# Designing an antibody Fv against a bacterial ChrR cupin-like domain-containing protein

Target sequence: MNKVNCMYPESLDWKAVDEGVEMAILRFEPGEVRALLRFAQGKGYPRHRHPEGEEVFVIDGIYEDMGVSYGPGSYLYYPPNSDHAPTSPTGCTILVISPVSPIKI

Starting Fv, numbered sequentially along each chain: VH: QVQLVQSGGGLVQPGGSLRVSCAASGFDYSSLFEDWVRQAPGKGFEWVGRSRGFYKVDTTEYAASVRGRFTISRHTSEDLLYLELNTVKTEDTAVYFCARWAFRRDESGNRSYYLGIWGQGTMVTVSS VL: DIQMTQSPSSVSASVGDRVIITCRASQGIYNYLAWYQQKPGRAPRLLIYDASKLKSGVPSRFSGRGSGTEFTLTINSLQPEDFATYYCQQHYEAPLTFGGGTKVEIK

The two are predicted to dock like this:
């Protein structure tokens, strides 16, 4: 029987990955990469490309991309080679699923 | 073509230190996981450790047999991965391989993930 | 840790023979199993990934089967270049673990 793996919120290890953007790894195994990203109010990640795509689920706050605002419960699928420069007017927390790191452009 | 070219290694006395290097050429943006595996003369393989990197966040994990003695590190300017062997023992004598994960999409869009890119191996001999 | 038990430890065979190598995992690993070929003084060469998928450039006489805890590598019609040592390897969880190897020798 497989065991449940649990990450409690208070044990998350937040690391800065850009100005005003932090990441906490939830799962980090070959083929299974899941992380939380947290944007401070008014901050975003610089323009970048996802060679193998990305899935985003908005947990809290407003995630803004390409002129569209997404609130909690929103699911976004970015196909391979998508590029964007998302921001958060309110600050936000998102779940990110991506098989590779983005490439800044 | 991504290739892993290793260098370093050689003869070292028990309790000593040395470094093995692994350089990627043909750079591929997709490698999040890099593993070290060793093979003692005439023996099978033993996993040594793993370097993980995602969004500039790097972590390492080590086999119990080497934890606290070996260190995996990466130099971003040259895409070099290092294995530093410290406080070495005679049982650390082995050929050390670096290896990288790759994946491939099939026609249905499914990904297969495999440890398919290997360096040529570097001999480390721990002897009085 | 997941233990991989590989058999036989060696096989004496002739060119044209069919060789079957088995590998058993101490717990279920789904299809997270690879097969490697290694010749003396060289790095391992990946043959099969995901238990049954043939790596590009590997001859079709190699095939893999199995899931869960039991896996086989089959070499149909052994060729002179196939004399080597073969290893299974699981990647379901760290530490990565390998079978003890099967040395395929000319008879």
């Amino acid at each position: 029987m497989n065991k449940v793996n649990c990450m409690y919120p208070e044990s998350l290890d937040w690391k800065a990955v850009d100005e005003g953007v932090e990441m906490a790894i939830l799962r980090f195994e070959p083929g299974e990469v899941r992380a939380l990203l947290r944007f401070a109010q008014g901050k975003g990640y610089p323009r970048h490309r996802h060679p193998e795509g990305e899935e985003v689920f908005v947990i809290d706050g407003i995630y803004e991309d390409m002129g569209v605002s997404y609130g909690p419960g929103s699911y976004l699928y970015y196909p391979p080679n998508s590029d964007h420069a998302p921001t958060s007017p309110t600050g936000c927390t998102i779940l990110v699923i991506s098989p590779v790191s983005p490439i800044k452009i | 073509q991504v290739q892993l070219v290793q260098s370093g290694g050689g003869l070292v006395q028990p309790g000593g230190s040395l470094r093995v290097s692994c350089a990627a050429s043909g750079f591929d943006y997709s490698s999040l996981f890099e593993d070290w595996v060793r093979q003692a003369p005439g023996k099978g393989f033993e996993w040594v450790g793993r370097s993980r990197g995602f969004y500039k966040v790097d972590t390492t994990e080590y086999a119990a047999s080497v934890r606290g003695r070996f260190t995996i590190s990466r130099h971003t300017s040259e895409d070099l991965l290092y294995l530093e062997l410290n406080t070495v023992k005679t049982e650390d004598t082995a050929v050390y391989f670096c290896a990288r994960w790759a994946f491939r999409r099939d026609e249905s869009g499914n990904r297969s993930y495999y440890l398919g890119i290997w360096g040529q191996g570097t001999m480390v001999t721990v002897s009085s | 840790d997941i233990q991989m038990t590989q058999s036989p430890s060696s096989v004496s065979a002739s060119v044209g023979d069919r060789v079957i190598i088995t590998c058993r995992a101490s717990q279920g690993i789904y299809n997270y199993l690879a097969w490697y070929q290694q010749k003396p003084g060289r790095a391992p060469r990946l043959l099969i990934y995901d238990a049954s998928k043939l790596k590009s450039g590997v001859p079709s006489r190699f095939s893999g089967r199995g899931s869960g805890t039991e896996f086989t590598l089959t070499i149909n019609s052994l060729q002179p270049e196939d004399f080597a040592t073969y290893y299974c390897q699981q990647h379901y969880e760290a530490p990565l673990t390998f079978g003890g190897g099967t040395k395929v020798e000319i008879k």

All structures and outcomes here are computed predictions, and none has been measured in the laboratory.

## CDR-H3 and the light chain

Design 1 makes heavy-chain F103I in the starting Fv, our first template. Phe103 rests against target Glu52 and Val100. Is the predicted binder better, worse or equivalent?

Result: Worse. No reliable pose emerges. Branched isoleucine may be a poor substitute for a flat ring on this surface.

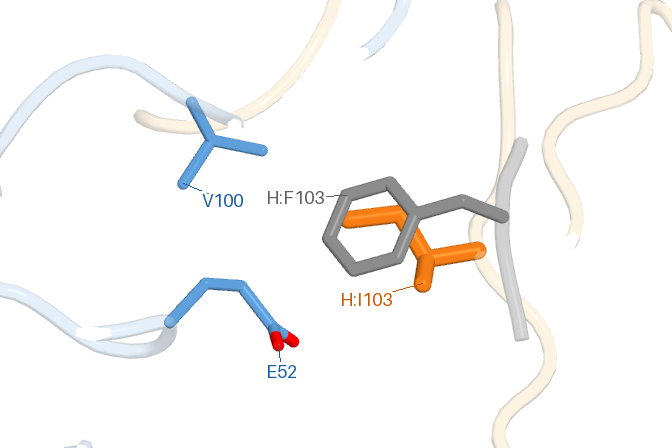
Heavy-chain F103I near target Glu52 and Val100, with the old side chain grey, the new one orange and target residues blue. In every panel, a dashed line is a polar contact in that particular model; a bond that most other predictions lack is treated as absent in the text.

Design 2 makes light-chain Y92E, where the tyrosine only grazes target Asn2. Does this favour or disfavour predicted binding?

Result: Neither, it seems. Glutamate grazes Asn2 too, suggesting that this peripheral site needs no ring. The template stays.

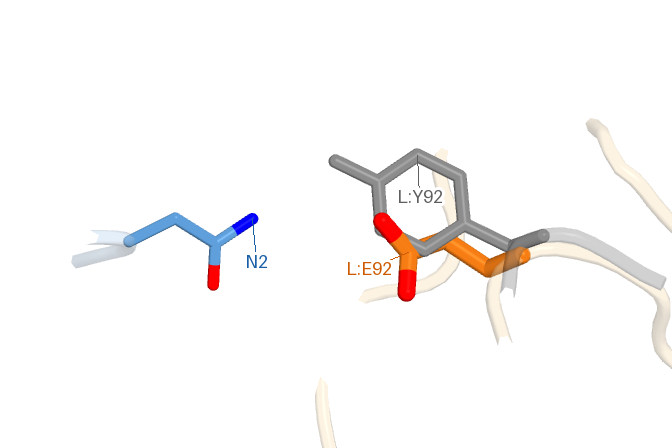
Light-chain Y92E beside target Asn2.

## CDR-H2 and neighbouring loops

Design 3 makes heavy-chain T59A. Thr59 brushes target Phe28. Is the expected effect on affinity positive, negative or null?

Result: Strongly negative, most likely, with no dependable pose. So light a contact does not explain this; threonine may support the shape of CDR-H2.

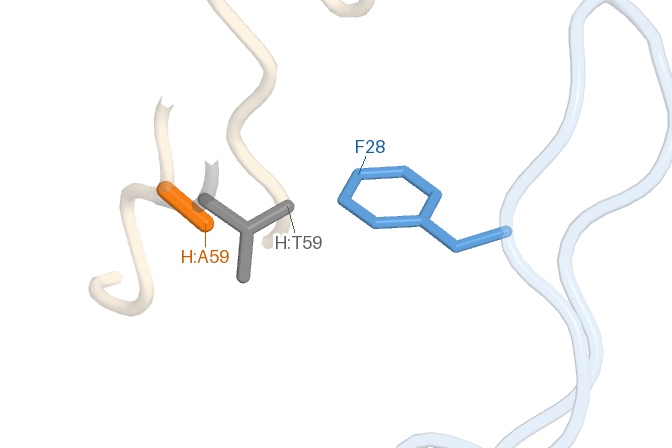
Heavy-chain T59A beside target Phe28.

Design 4 makes heavy-chain Y55W. Tyr55 nestles among target Val17, Met23, Leu37, Tyr45 and Pro102, with a backbone hydrogen bond to Ser101. Can the replacement be regarded as beneficial for modelled engagement?

Result: No, it is highly detrimental. The complex becomes uncertain, perhaps because the larger indole suits this largely hydrophobic pocket poorly.

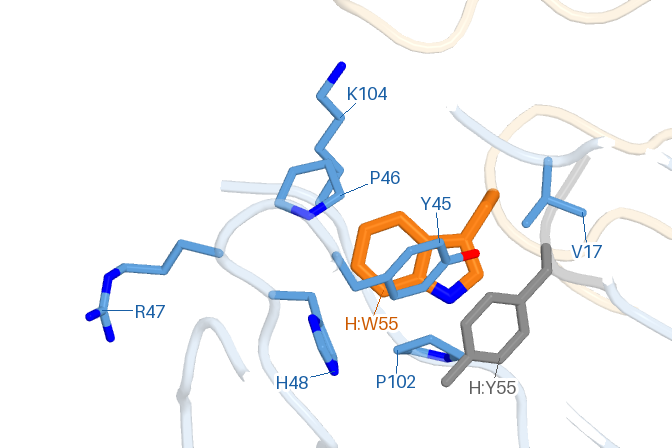
Heavy-chain Y55W with target residues including Val17, Tyr45 and Pro102.

Design 5 makes heavy-chain R52Q+G53L. Arg52 lies against target Phe28, hydrogen-bonds to its backbone and forms a salt bridge with Glu29. Gly53 skims target Phe28 and Ser101. Is the predicted binder better, worse or equivalent?

Result: Equivalent, so the template stays. Gln52 keeps only the Phe28 packing, and Leu53 skims Ser101. Heavy-chain Tyr55 gains a hydrogen bond to target Glu54, which may offset the losses.

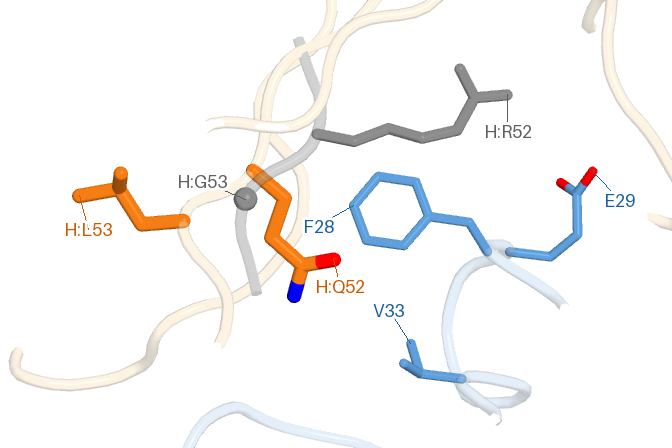
Heavy-chain R52Q+G53L near target Phe28, Glu29 and Val33.

Design 6 makes heavy-chain Y29A, removing a CDR-H1 ring that leans on target Pro51 and Ile103. Does this favour or disfavour predicted binding?

Result: Neither, it seems. Alanine just reaches target Val100, so the ring's packing appears dispensable in this template, which is kept.

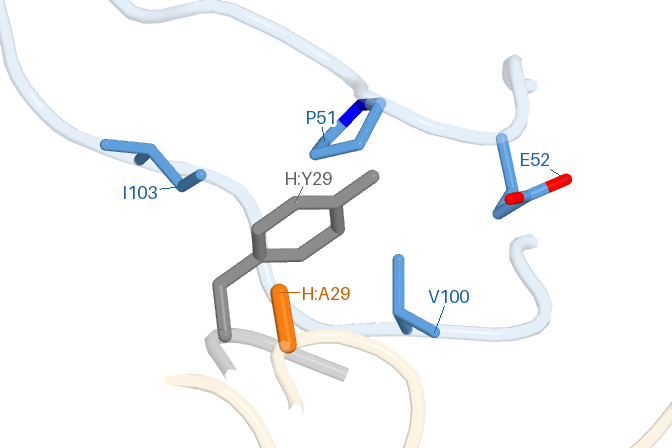
Heavy-chain Y29A with target Pro51, Glu52, Val100 and Ile103.

Design 7 makes heavy-chain G53R, at the glycine skimming target Phe28 and Ser101. Is the expected effect on affinity positive, negative or null?

Result: Positive, most likely, and this becomes the template. Arginine contacts the same residues just as lightly. Heavy-chain Tyr29 gains packing and a hydrogen bond with target Glu52, while heavy-chain Arg52 loses its salt bridge. The benefit may be indirect, through loop positioning.

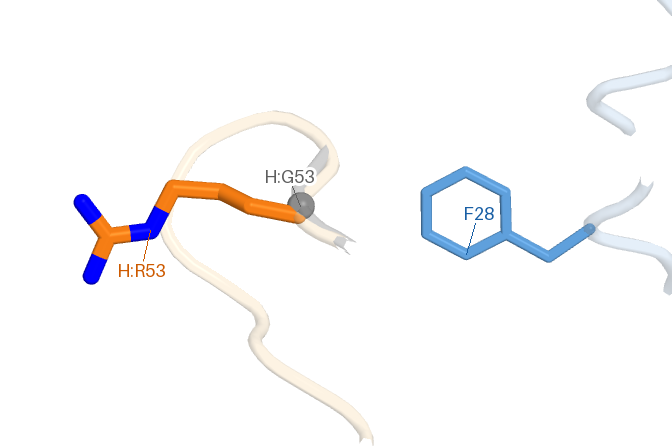
Heavy-chain G53R beside target Phe28.

Design 8 makes heavy-chain Y55Q. Tyr55 now sits against target Val17, Met23, Tyr45 and Pro102, still bonded through the backbone to Ser101. Can the replacement be regarded as beneficial for modelled engagement?

Result: No, it is highly detrimental, and no credible pose remains. With both flexible, polar glutamine and bulky tryptophan faring badly, the pocket seems to prefer a tyrosine-sized ring.

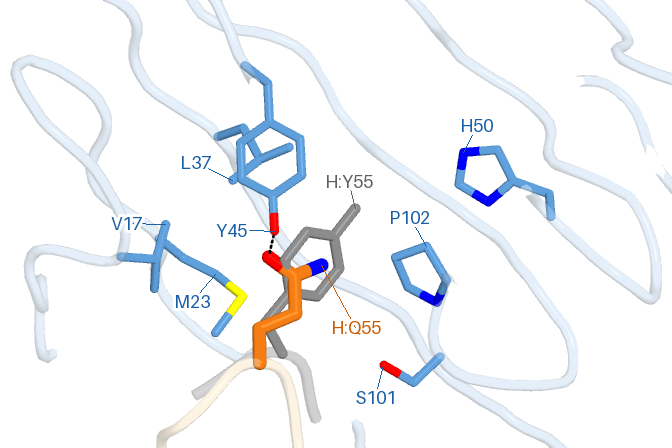
Heavy-chain Y55Q with target residues including Val17, Met23, Tyr45 and Pro102.

Design 9 makes heavy-chain R52M+F103Y. Arg52 holds target Phe28 by packing and a hydrogen bond to its backbone, while Phe103 rests on target Glu52. Is the predicted binder better, worse or equivalent?

Result: Worse. Met52 keeps the packing but cannot donate that bond. Tyr103 hydrogen-bonds to target Glu52 and reaches Pro99, while heavy-chain Arg111 loses its salt bridge to that glutamate. The lost polar contacts may matter, but neither replacement is isolated.

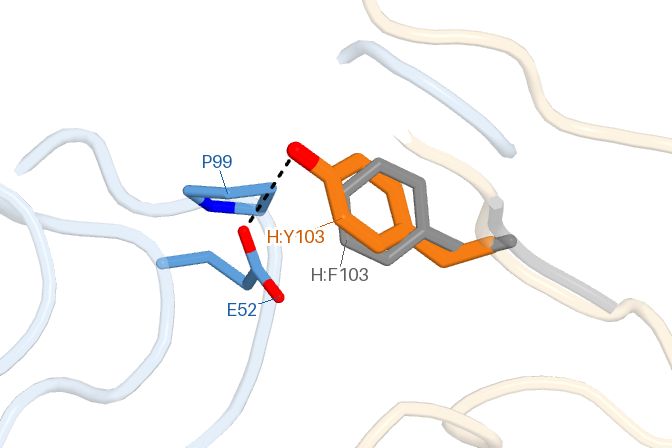
Heavy-chain F103Y with target Glu52 and Pro99.

Design 10 makes heavy-chain S30P. This CDR-H1 serine has only a glancing contact with target Val100. Does the replacement favour or disfavour predicted binding?

Result: It favours it, giving a new template. The proline makes no lasting target contact. In the heavy chain, Leu32 gains packing on target Ser101, Phe33 regains target Val33 and Arg52 recovers its salt bridge to target Glu29, although Arg111 loses its bonds to target Glu52. Proline restricts the backbone and may hold CDR-H1 in a useful shape.

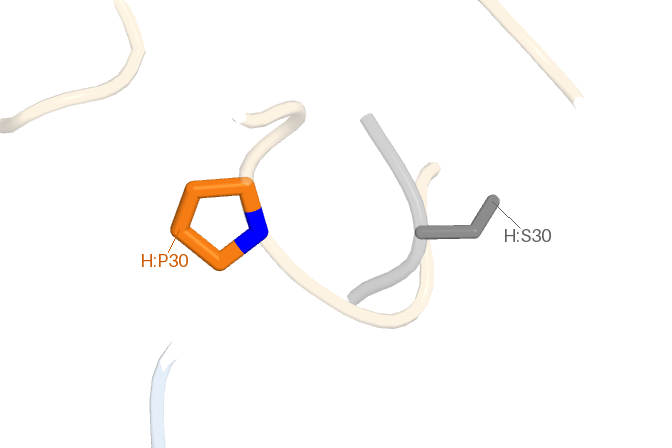
Heavy-chain S30P, with the old binder laid onto the new pose and no target residue close enough to draw.

Design 11 makes heavy-chain R53Y+D58G. Arg53 brushes target Phe28 and Ser101, and Asp58 brushes target Lys15. Is the expected effect on affinity positive, negative or null?

Result: Strongly negative, most likely. Tyr53 keeps the faint contacts, and Gly58 makes no steady one. Heavy-chain Phe54 and Tyr55 lose target Ala35 and Val17, respectively. Either the new ring or the flexible glycine could be disturbing CDR-H2.

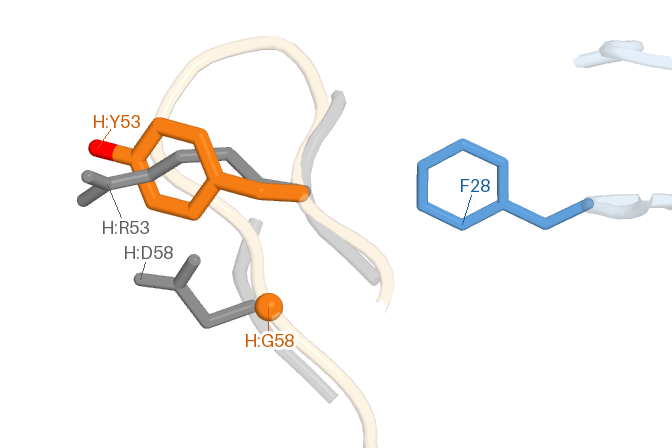
Heavy-chain R53Y+D58G near target Phe28.

Design 12 combines heavy-chain F54Q+light-chain G28E. Phe54 lies among target Met23, Ile25, Phe28, Val33, Ala35, Ser98, Val100 and Ser101, whereas Gly28 grazes target Asn2. Can the pair be regarded as beneficial for modelled engagement?

Result: No, it is highly detrimental, leaving no trustworthy pose. Putting a polar amide into that hydrophobic patch is the likelier cause, though neither replacement is tried alone.

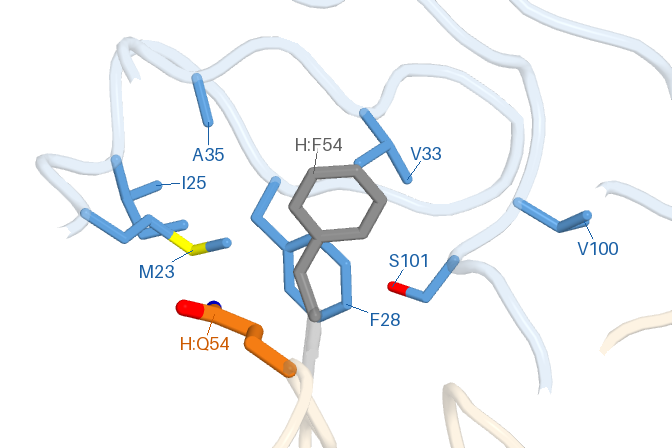
Heavy-chain F54Q with target residues including Met23, Ile25, Phe28 and Val100.

Design 13 makes heavy-chain R52Y. Arg52 again packs against target Phe28, bonds to its backbone and pairs with Glu29. Is the predicted binder better, worse or equivalent?

Result: Far worse. Tyrosine keeps only the packing. Design 5 tolerates the same losses with glutamine, albeit alongside G53L, so the rigid ring's bulk may add to the cost.

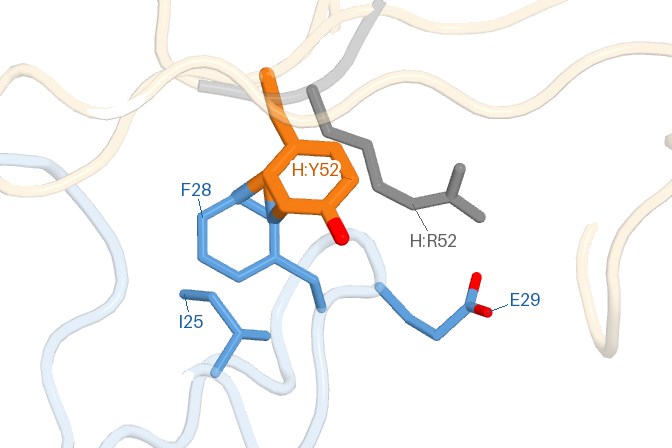
Heavy-chain R52Y with target Ile25, Phe28 and Glu29.

## Around target Pro30 and Gly31

Design 14 makes heavy-chain F33S+W101M. Phe33 covers target Phe28, Glu29, Pro30 and Val33, and Trp101 also meets Pro30. Does the pair favour or disfavour predicted binding?

Result: It strongly disfavours it. Met101 still reaches target Pro30, but Ser33 has no steady contact, and heavy-chain Arg50 loses target Glu29 and Pro30. Aromatic rings pack well against proline, and removing these together probably undermines the patch.

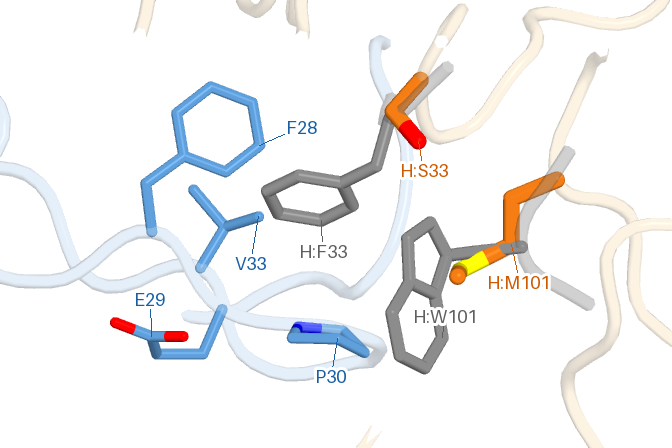
Heavy-chain F33S+W101M with target Phe28, Glu29, Pro30 and Val33.

Design 15 combines heavy-chain Y113S+light-chain G28T. Tyr113 lies over target Pro30 and Gly31, and Gly28 grazes target Asn2. Is the expected effect on affinity positive, negative or null?

Result: Negative, most likely. Ser113 still touches Pro30 and hydrogen-bonds to the Gly31 backbone, while Thr28 makes no lasting contact. A new hydrogen bond may not repay a lost ring, although the light-chain replacement could also contribute.

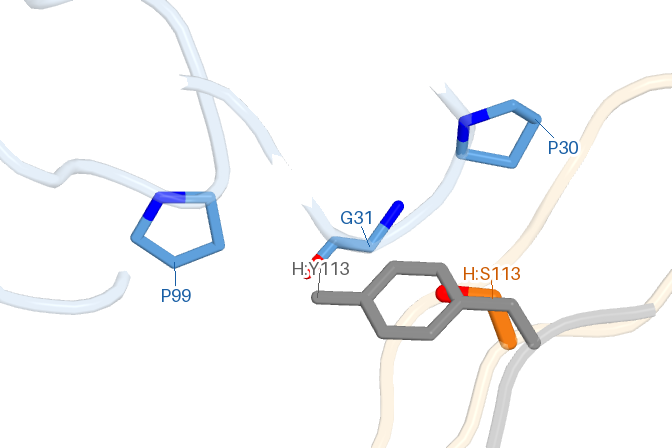
Heavy-chain Y113S with target Pro30, Gly31 and Pro99.

Design 16 makes heavy-chain L32P+F103Y. Leu32 contacts target Val33, Val100 and Ser101, and Phe103 contacts target Glu52 and Pro99. Can the pair be regarded as beneficial for modelled engagement?

Result: Yes, it is beneficial, and both replacements enter the template. Pro32 retains only Val100, Tyr103 settles against Gly31 and Pro99, and heavy-chain Arg105 loses its salt bridge to target Glu52. A stiffer CDR-H1 or a better-seated ring could be responsible. Neither earns sole credit, and F103Y also appears in the poorer design 9.

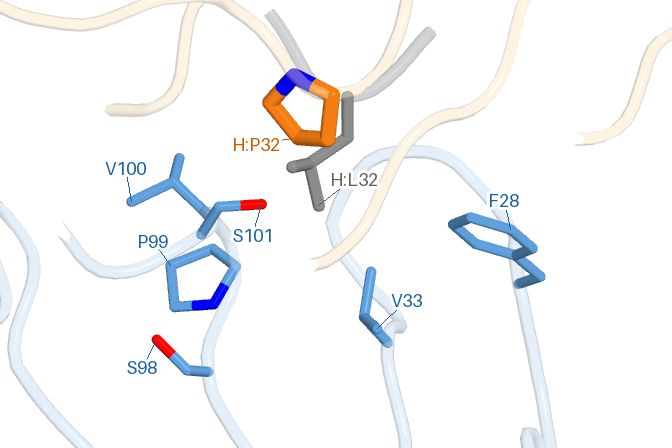
Heavy-chain L32P with target residues including Val33, Val100 and Ser101.

## The CDR-H3 edge and the CDR-H2 pocket

Design 17 makes heavy-chain R105E. Arg105 now only skims target Glu52 and Tyr77. Is the predicted binder better, worse or equivalent?

Result: Equivalent, and the template stays. Glutamate makes no steady target contact, so charge here seems to matter little.

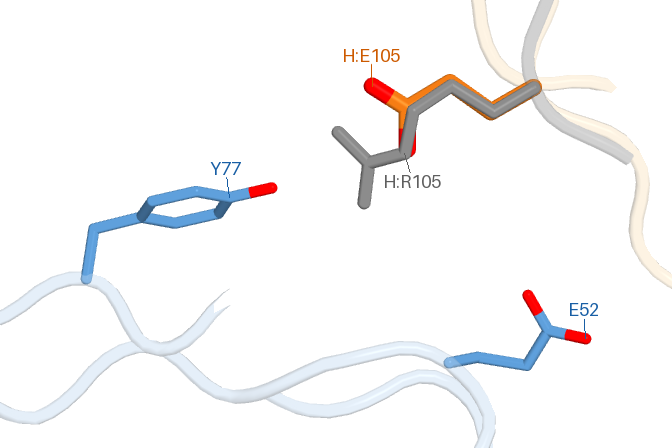
Heavy-chain R105E near target Glu52 and Tyr77.

Design 18 makes heavy-chain Y55W+R105K. Tyr55 occupies its pocket of target Val17, Met23, Leu37, Tyr45 and Pro102, bonded through the backbone to Ser101. Arg105 skims target Glu52 and Tyr77. Does the pair favour or disfavour predicted binding?

Result: It strongly disfavours it. Trp55 keeps those contacts, Lys105 makes no lasting one, and heavy-chain Phe54 loses target Ile25. Designs 4 and 17 point to tryptophan as the cause, perhaps through crowding: touching the same residues need not mean fitting as well.

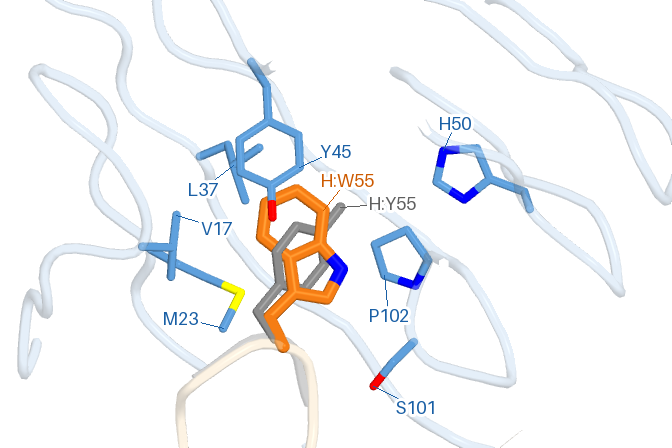
Heavy-chain Y55W with target residues including Val17, Met23, Leu37, Tyr45 and Pro102.

## What the target wants from a binder

The best overall is design 16, carrying heavy-chain S30P+L32P+G53R+F103Y. It is predicted to bind far better than the starting Fv, with a confidently modelled interface.

Final sequence: VH: QVQLVQSGGGLVQPGGSLRVSCAASGFDYPSPFEDWVRQAPGKGFEWVGRSRRFYKVDTTEYAASVRGRFTISRHTSEDLLYLELNTVKTEDTAVYFCARWAYRRDESGNRSYYLGIWGQGTMVTVSS VL: DIQMTQSPSSVSASVGDRVIITCRASQGIYNYLAWYQQKPGRAPRLLIYDASKLKSGVPSRFSGRGSGTEFTLTINSLQPEDFATYYCQQHYEAPLTFGGGTKVEIK

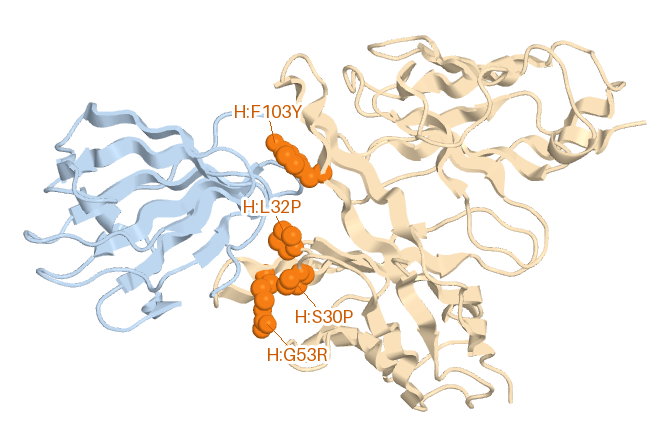
The whole final complex, with the target pale blue, the binder pale orange and side chains that differ from the start as orange spheres.

The predictions favour a heavy-chain interface built on aromatic rings. Phe54 covers the hydrophobic patch around target Met23, Ile25, Phe28 and Val100, and Tyr55 fills the pocket by target Val17, Tyr45 and Pro102. Phe33, Trp101 and Tyr113 surround target Pro30, with Tyr103 against target Gly31 and Pro99. Of these positions, only 55 and 103 are tested alone.

Heavy-chain Arg50 and Arg52 complement target Glu29, though the Arg52 salt bridge is not always needed. The predictions also favour heavy-chain Pro30, Arg53 and Thr59, and Pro32 together with Tyr103, plausibly in part for loop shape. Heavy-chain 29 and 105 and light-chain 92 tolerate the replacements tried.

In the heavy chain, the predictions argue against tryptophan or glutamine at 55, tyrosine at 52, alanine at 59 and isoleucine at 103. Less certainly, they argue against R53Y+D58G and against trading the rings at 33, 54 or 113 for smaller polar side chains.